Designing a minibinder against the Clp protease proteolytic subunit

The target was the ATP-dependent Clp protease proteolytic subunit from Sphingomonadaceae.

Target sequence: MSEILIYGIVGDSWDGLDAATLVPMISAGDDDLDVRINSPGGYVMEGLAIYNAIIRAAASGRKVTCHIDGLAASMGSVIAMAGSEIVMADNALMMIQKPRI

Starting binder: MRPTLKDIVGVSFERLPDGSVRLRFRAVLEENGVESERPISATVSLRGVALHDQLKAALEANGVDVSDDDPIVFRAPR

A model of the two together, with the target as the first chain:
Amino acid sequence: MSEILIYGIVGDSWDGLDAATLVPMISAGDDDLDVRINSPGGYVMEGLAIYNAIIRAAASGRKVTCHIDGLAASMGSVIAMAGSEIVMADNALMMIQKPRI
Amino acid sequence: MRPTLKDIVGVSFERLPDGSVRLRFRAVLEENGVESERPISATVSLRGVALHDQLKAALEANGVDVSDDDPIVFRAPR
Repeated sequence: MSEILIYGIVGDSWDGLDAATLVPMISAGDDDLDVRINSPGGYVMEGLAIYNAIIRAAASGRKVTCHIDGLAASMGSVIAMAGSEIVMADNALMMIQKPRI
Repeated sequence: MRPTLKDIVGVSFERLPDGSVRLRFRAVLEENGVESERPISATVSLRGVALHDQLKAALEANGVDVSDDDPIVFRAPR
């Protein structure tokens, strides 16, 4: 089983949260995957690329569990809902906002 | 007077065969100083990524008004 942490701003390359870093990590291997999320969101197109990579991993037959460990807001919530299973920690929040920018 | 939405609790998720996600939760409402909970089921499609619009529509179909300016916040199960 593999584990990927998305703790921070989606698309932030300084922290390794850009799609170019995360998509290869998601696509690597064929074992089950845990994606753990604590994110206020970030760049929409980066988030969509990450979301689509998780969808592909799940479609290949891998069990992909997305864990909302603290906050899943904006693109963080979209990514969380890509999992074949979706689990919220106690006291976690999922926040859905209408896009403004 | 219409009930005021105070909270959304107890959310659970089910991925459906067509790729959509069904959310089941309880809306915590207040009317005349009295709180109540209303169970709600909403199915969202992630193809369009218009989640707020879809959840707003589902809440309004269940008698819960939601403003475009208000975030929709789900808390973990108790």

Nothing was measured in a laboratory: every structure and outcome here was a computed prediction.

1. The first mutant of the binder carried F13L, F74I and A76I. F13, on strand 2, had rested against target M81, I86, M88 and M94. F74, on strand 5, and loop residue A76 had made backbone hydrogen bonds to target M94 and A92, respectively. After these substitutions, the binder was predicted to bind far more loosely, so the starting design remained the current lead. No reliable bound structure emerged. Removing two aromatic rings may have left too little nonpolar packing, but no single substitution could be blamed.

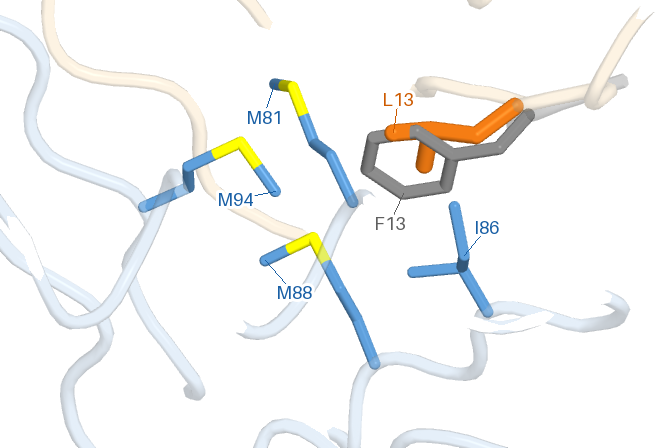
F13L, with the old side chain in gray, the new one in orange and target M81, I86, M88 and M94 in blue. Dashes in these pictures mark polar contacts in a single prediction; the description keeps to bonds found in a majority of the models.

2. This mutant combined G10D, H52F and R78Q. H52, on helix 1, had lain against target I96, Q97 and K98, while the two loop residues had no lasting target contact. The predicted result was an improvement, and the mutant became the current lead. F52 kept the same partners, Q78 grazed target D90, and D10 found no steady partner. Phenylalanine plausibly suited the nonpolar parts of that patch better, although its effect was not isolated.

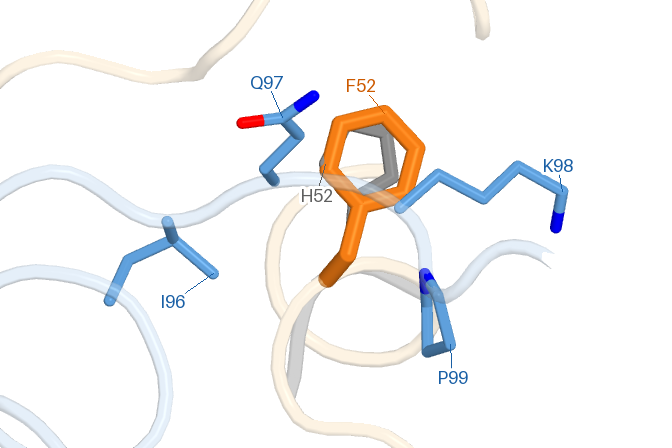
H52F beside target I96, Q97, K98 and P99.

3. Next came R15L, R75K and P77L. R15, on strand 2, had hydrogen-bonded to the backbone of target M81 and G83; R75, on strand 5, had touched target L93; and loop residue P77 had brushed target D90. The modelled complex was less favorable than the current lead's. K75, L15 and L77 met target L93, S84 and D90, respectively, but binder A76 lost its backbone bond. Leucine's side chain cannot replace arginine's hydrogen bonds, which probably contributed.

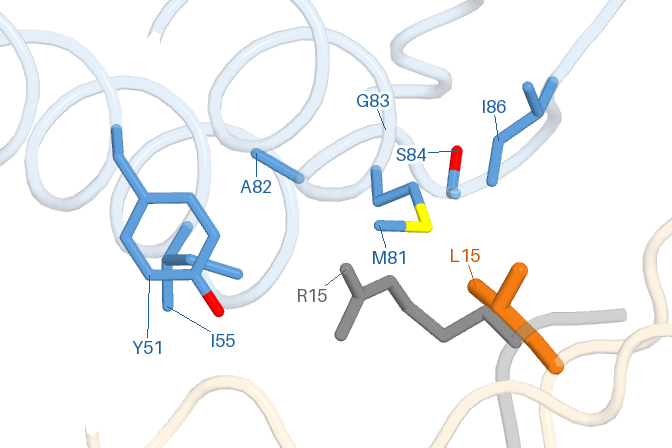
R15L near target M81, A82, G83 and S84.

4. F13M, L51F and I72S were tried together. F13 had occupied the nonpolar patch around target M88; L51, on helix 1, had contacted target M81 and I96; and I72, on strand 5, had paired with the backbone of target I96. The predicted grip loosened greatly, and the binder could not be placed with confidence. Serine can still make backbone bonds, so a less stable strand or poorly fitting side chains seemed likelier causes.

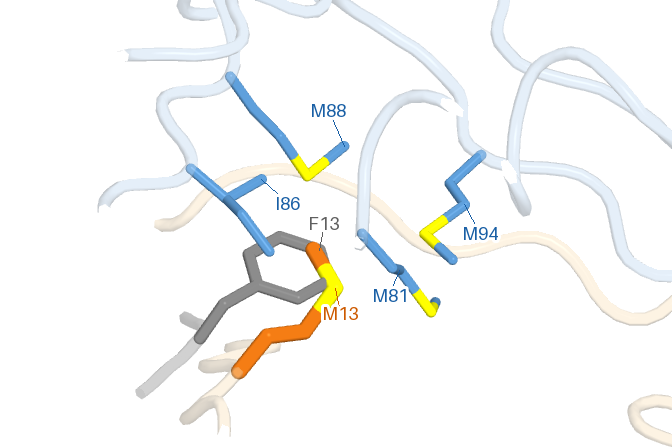
F13M among target M81, I86, M88 and M94.

5. This mutant carried F13W, V73L and A76E. F13 had filled its nonpolar patch, V73 on strand 5 had touched target M95, and A76 had sat against target M88 and D90. Computed binding was judged far worse than the current lead's. W13 kept the same neighbors and L73 added target L93, but E76 made only glancing contacts and lost the bond to target A92. A glutamate beside the acidic target D90 may have been repelled.

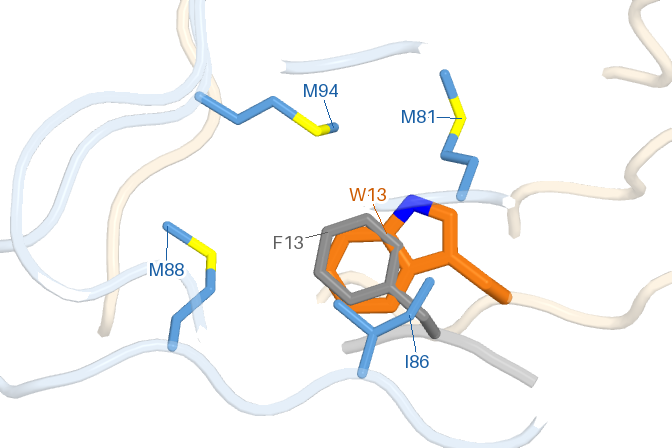
F13W among target M81, I86, M88 and M94.

6. P71V, A76I and Q78R all changed loops. P71 had touched target M95, A76 had bonded to target A92, and Q78 had skimmed target D90. With these substitutions, the binder was expected to bind more loosely. V71 added target Q97, R78 had no steady partner, and I76 touched target M88 and D90 but lost the backbone bond. Its branched side chain may have held the two backbones apart.

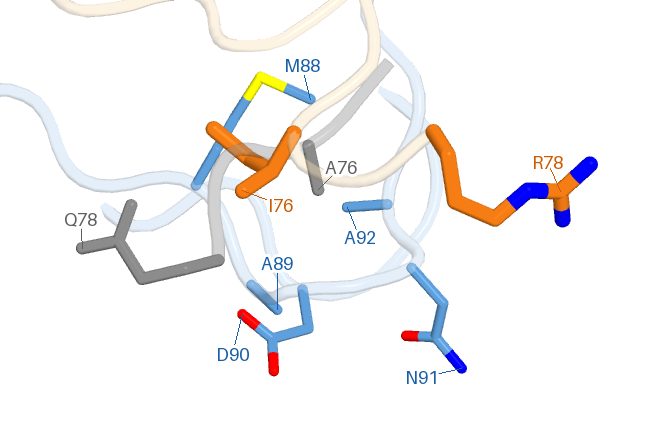
A76I and Q78R beside target M88 through A92.

7. L46P, L55D and P77G followed. Loop residue L46 had leaned on target Y51 and M81, L55 on helix 1 had met target I96, and P77 had only grazed the target. The prediction was a large setback, with no dependable bound structure. Aspartate probably paid a penalty for bringing charge against a nonpolar side chain, and proline may have distorted its loop.

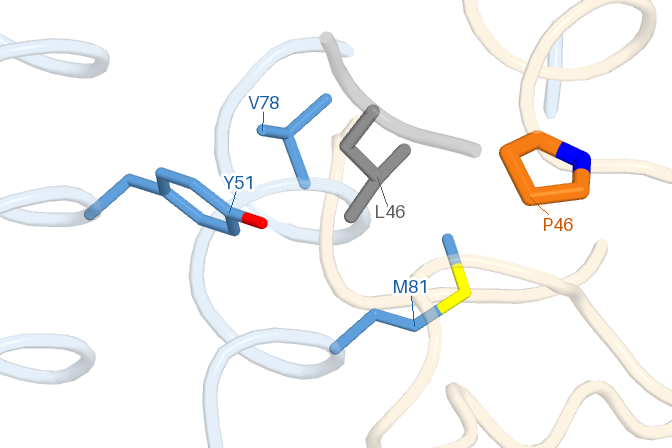
L46P, overlaid on the earlier design's pose, near target Y51, V78 and M81.

8. This mutant combined F52L, D68P and R75A. F52 had covered target I96 through K98, loop residue D68 had touched target K98, and R75 had lain along target L93. In the modelled complex, it bound far less favorably than the current lead. L52 kept its partners, but P68 disengaged, A75 made only faint contacts, and binder D53 lost its salt bridge to target K98. Weakening both flanks of the strand pairing was a plausible cause.

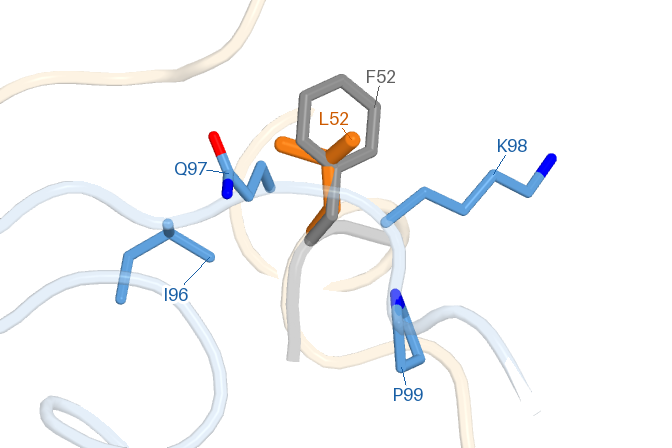
F52L beside target I96, Q97, K98 and P99.

9. The substitutions here were V11A, D53H and F74W. Loop residue V11 had touched target M88, D53 on helix 1 had formed the salt bridge to target K98, and F74 had pressed against target M94. The computed grip loosened sharply, leaving no trustworthy arrangement to inspect. Tryptophan may have been too bulky, and histidine lacked aspartate's negative charge.

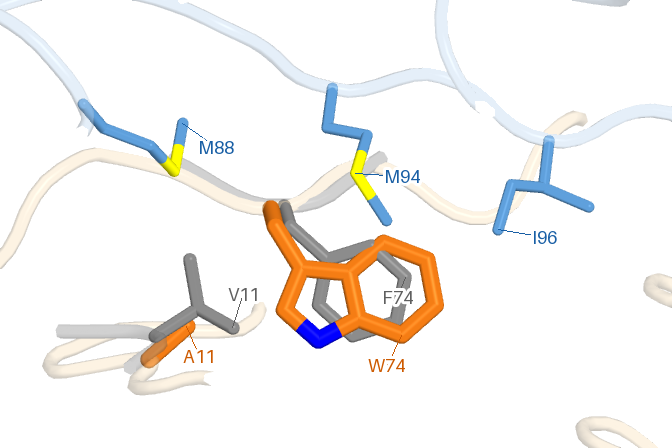
F74W and V11A near target M88, M94 and I96.

10. L46M, L51I and A76G came together. L46 had contacted target Y51 and M81, L51 target M81 and I96, and A76 target M88 and D90. Predicted binding was judged better, and this mutant became the current lead. M46 kept target Y51, I51 kept target I96, and G76 kept the backbone bond to target A92, while several contacts with target M81 disappeared. The contacts did not explain the gain, though glycine may have eased backbone strain.

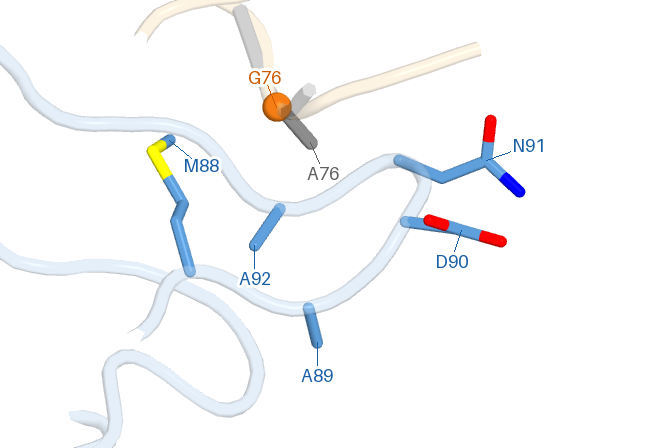
A76G beside target M88 through A92.

11. F13E, F52L and F74G each replaced a phenylalanine. F13 had touched target I86, M88 and M94, F52 target I96 through K98, and F74 target M94. Afterward, the binder was predicted to bind much more loosely, and its position was uncertain. A charge in the nonpolar patch and a missing side chain next to it were likely both costly.

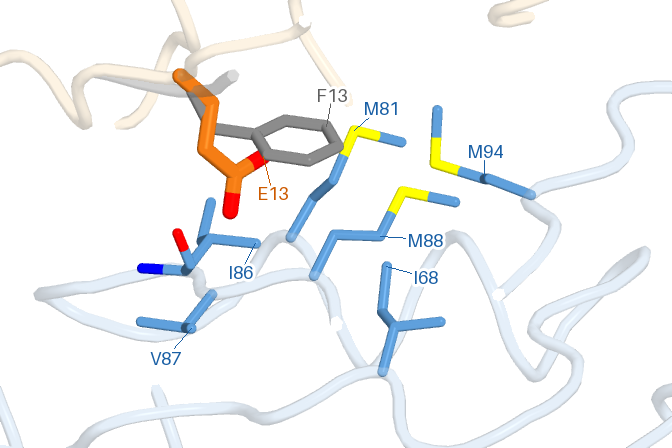
F13E, overlaid on the earlier design's pose, among target M81, I86, M88 and M94.

12. This mutant carried V11A, F13L, D68Y and P77N. V11 and F13 had shared target M88, D68 had touched target K98 and hydrogen-bonded to target R100, and P77 had skimmed target M88 through N91. The computed result was an improvement, making this the current lead. L13 reached target M81 as well as I86, M88 and M94, and N77 gained a backbone bond to target N91. A11 only grazed target M88, Y68 lay against target K98, and binder D69 took over the salt bridge from binder D53. Binder V21 and L23 also met target M81 and M94, respectively. Closer packing and longer backbone pairing may both have helped. F13L and V11A had appeared in mutants 1 and 9, so those setbacks had not ruled them out.

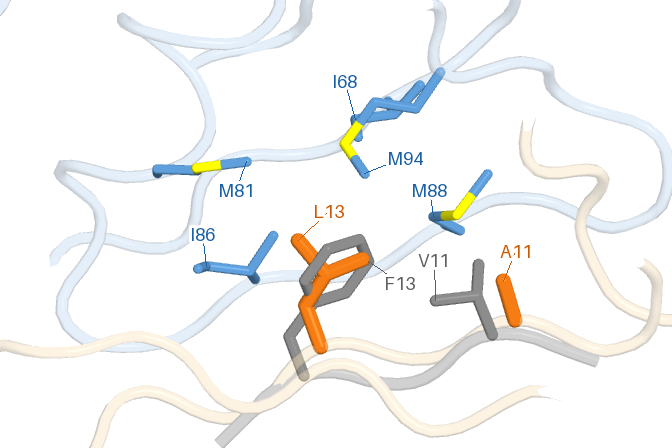
F13L and V11A among target M81, I86, M88 and M94.

13. Next were L13V, M46I, Y68E and F74A. L13 had spanned the nonpolar patch, M46 had touched target Y51 and V78, Y68 target K98, and F74 target M94 and I96. The mutant was modelled to bind far less favorably than the current lead. V13 lost target M81 and M88, I46 lost target V78, and A74 retained only its backbone bond. A new salt bridge from E68 to target K98 apparently could not repay the lost packing.

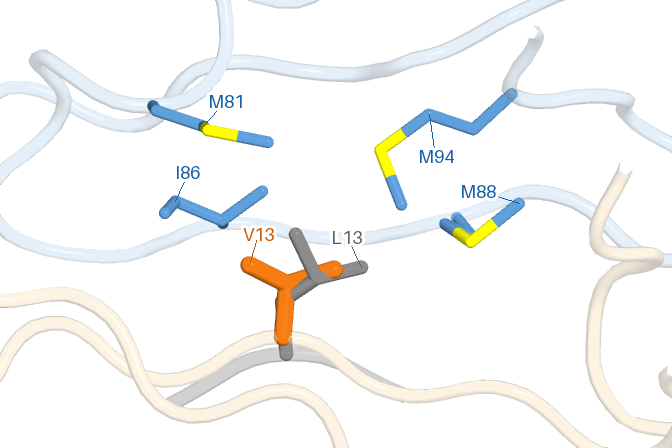
L13V among target M81, I86, M88 and M94.

14. This mutant combined L55F, P71V, G76Q and Q78H. L55 had touched target I96, P71 target M95 and Q97, and Q78 faintly target N91, while G76 had bonded to target A92. The predicted grip loosened greatly. F55 and V71 kept their partners, H78 disengaged, and Q76 kept its bond while adding target M88 through D90. However, binder N77 lost its backbone bond and binder D69 its salt bridge. Despite a new backbone bond from binder D70 to target K98, the added bulk may have shifted the fit unfavorably.

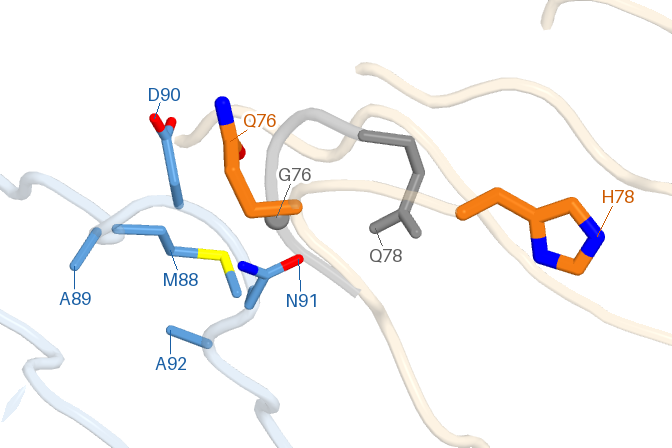
G76Q and Q78H beside target M88 through A92.

15. L13V, D53E and R75D were tried together. L13 had reached target M81, D53 had brushed target P99, and R75 had rested on target L93. Computed binding was judged far worse. V13 fell short of target M81, E53 had no steady contact, and binder R15 lost its bond to target G83, as in mutant 13. Valine may have been too short. D75 still touched target L93, but offered it less hydrocarbon than arginine had.

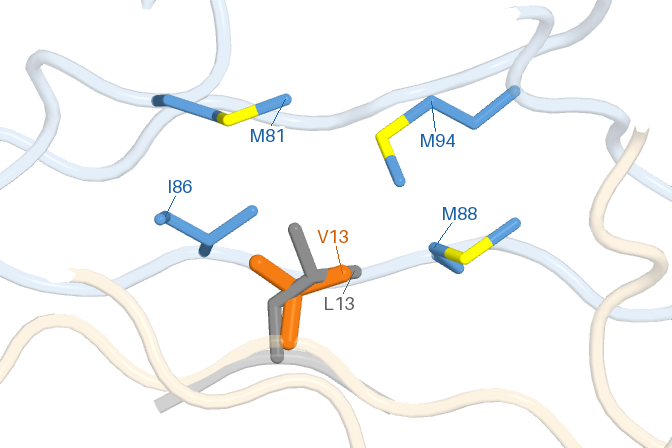
L13V near target M81, I86, M88 and M94.

16. This mutant carried R15D, Y68F and R75E. R15 had bonded to the backbone of target M81, A82 and G83, while Y68 and R75 had touched target K98 and L93, respectively. After these substitutions, the binder was expected to bind far more loosely, and no reliable complex emerged. Aspartate cannot donate hydrogen bonds to backbone carbonyls, making R15D a likely contributor.

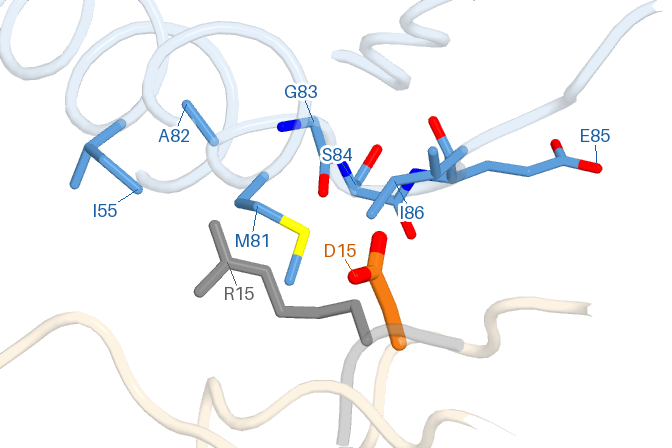
R15D near target M81 through I86.

17. A11G, I51T and Q78E were combined. I51 had contacted target M81 and I96, while A11 and Q78 had grazed target M88 and N91, respectively. The prediction was a large setback. G11 still skimmed target M88, E78 brushed target D90, T51 lost target M81, and binder A50 ceded target P99 to binder V49. A polar side chain on a nonpolar surface, a more flexible loop and neighboring negative charges could each have contributed.

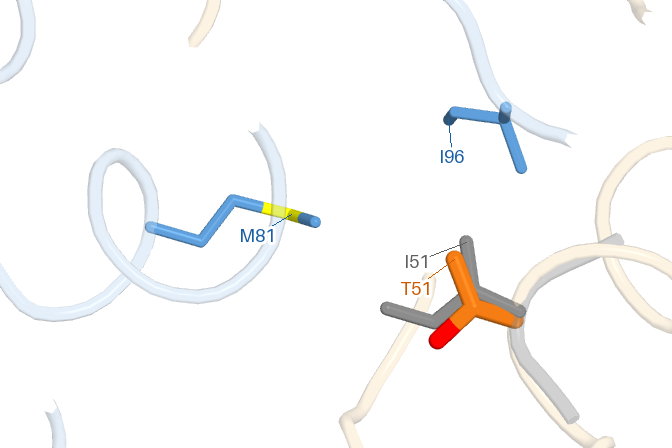
I51T beside target M81 and I96.

The best design was mutant 12, which also carried the substitutions of mutants 2 and 10. It was predicted to bind far better than the starting design, with a confidently modelled interface.

Final binder: MRPTLKDIVDASLERLPDGSVRLRFRAVLEENGVESERPISATVSMRGVAIFDQLKAALEANGVDVSYDDPIVFRGNQ

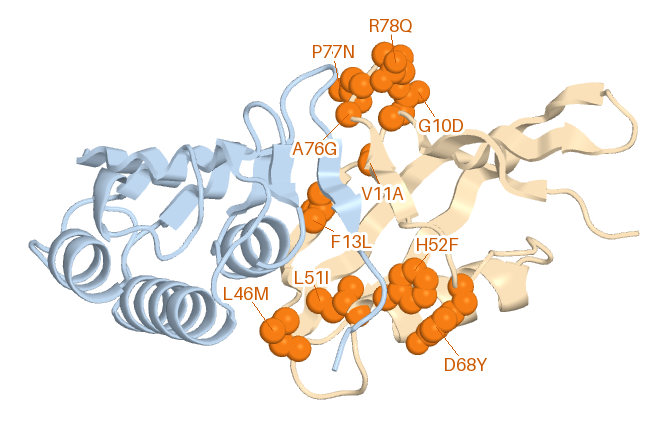
The final complex, with the target in pale blue, the binder in pale orange and side chains that differ from the start as orange spheres.

The predictions favored a binder that paired its backbone with the target's, through binder I72, F74, G76 and N77 opposite target I96, M94, A92 and N91. Binder position 76 fared best when small, since every mutant with isoleucine, glutamate or glutamine there lost ground.

They also favored nonpolar cover beside this pairing: leucine or phenylalanine at binder position 13 and phenylalanine at 74 around target M94, with binder I51, F52 and L55 around target I96 and binder M46 against target Y51. At the edges, they favored binder R15 bonding to the backbone of target M81 through G83, binder R75 along target L93, and an aspartate within reach of target K98.

Because substitutions always came in groups, these preferences remained inferences. The predictions argued against acidic residues at binder positions 13, 15, 55 and 75, valine at 13, replacing the phenylalanine at 74, and adding bulk at the expense of backbone hydrogen bonds.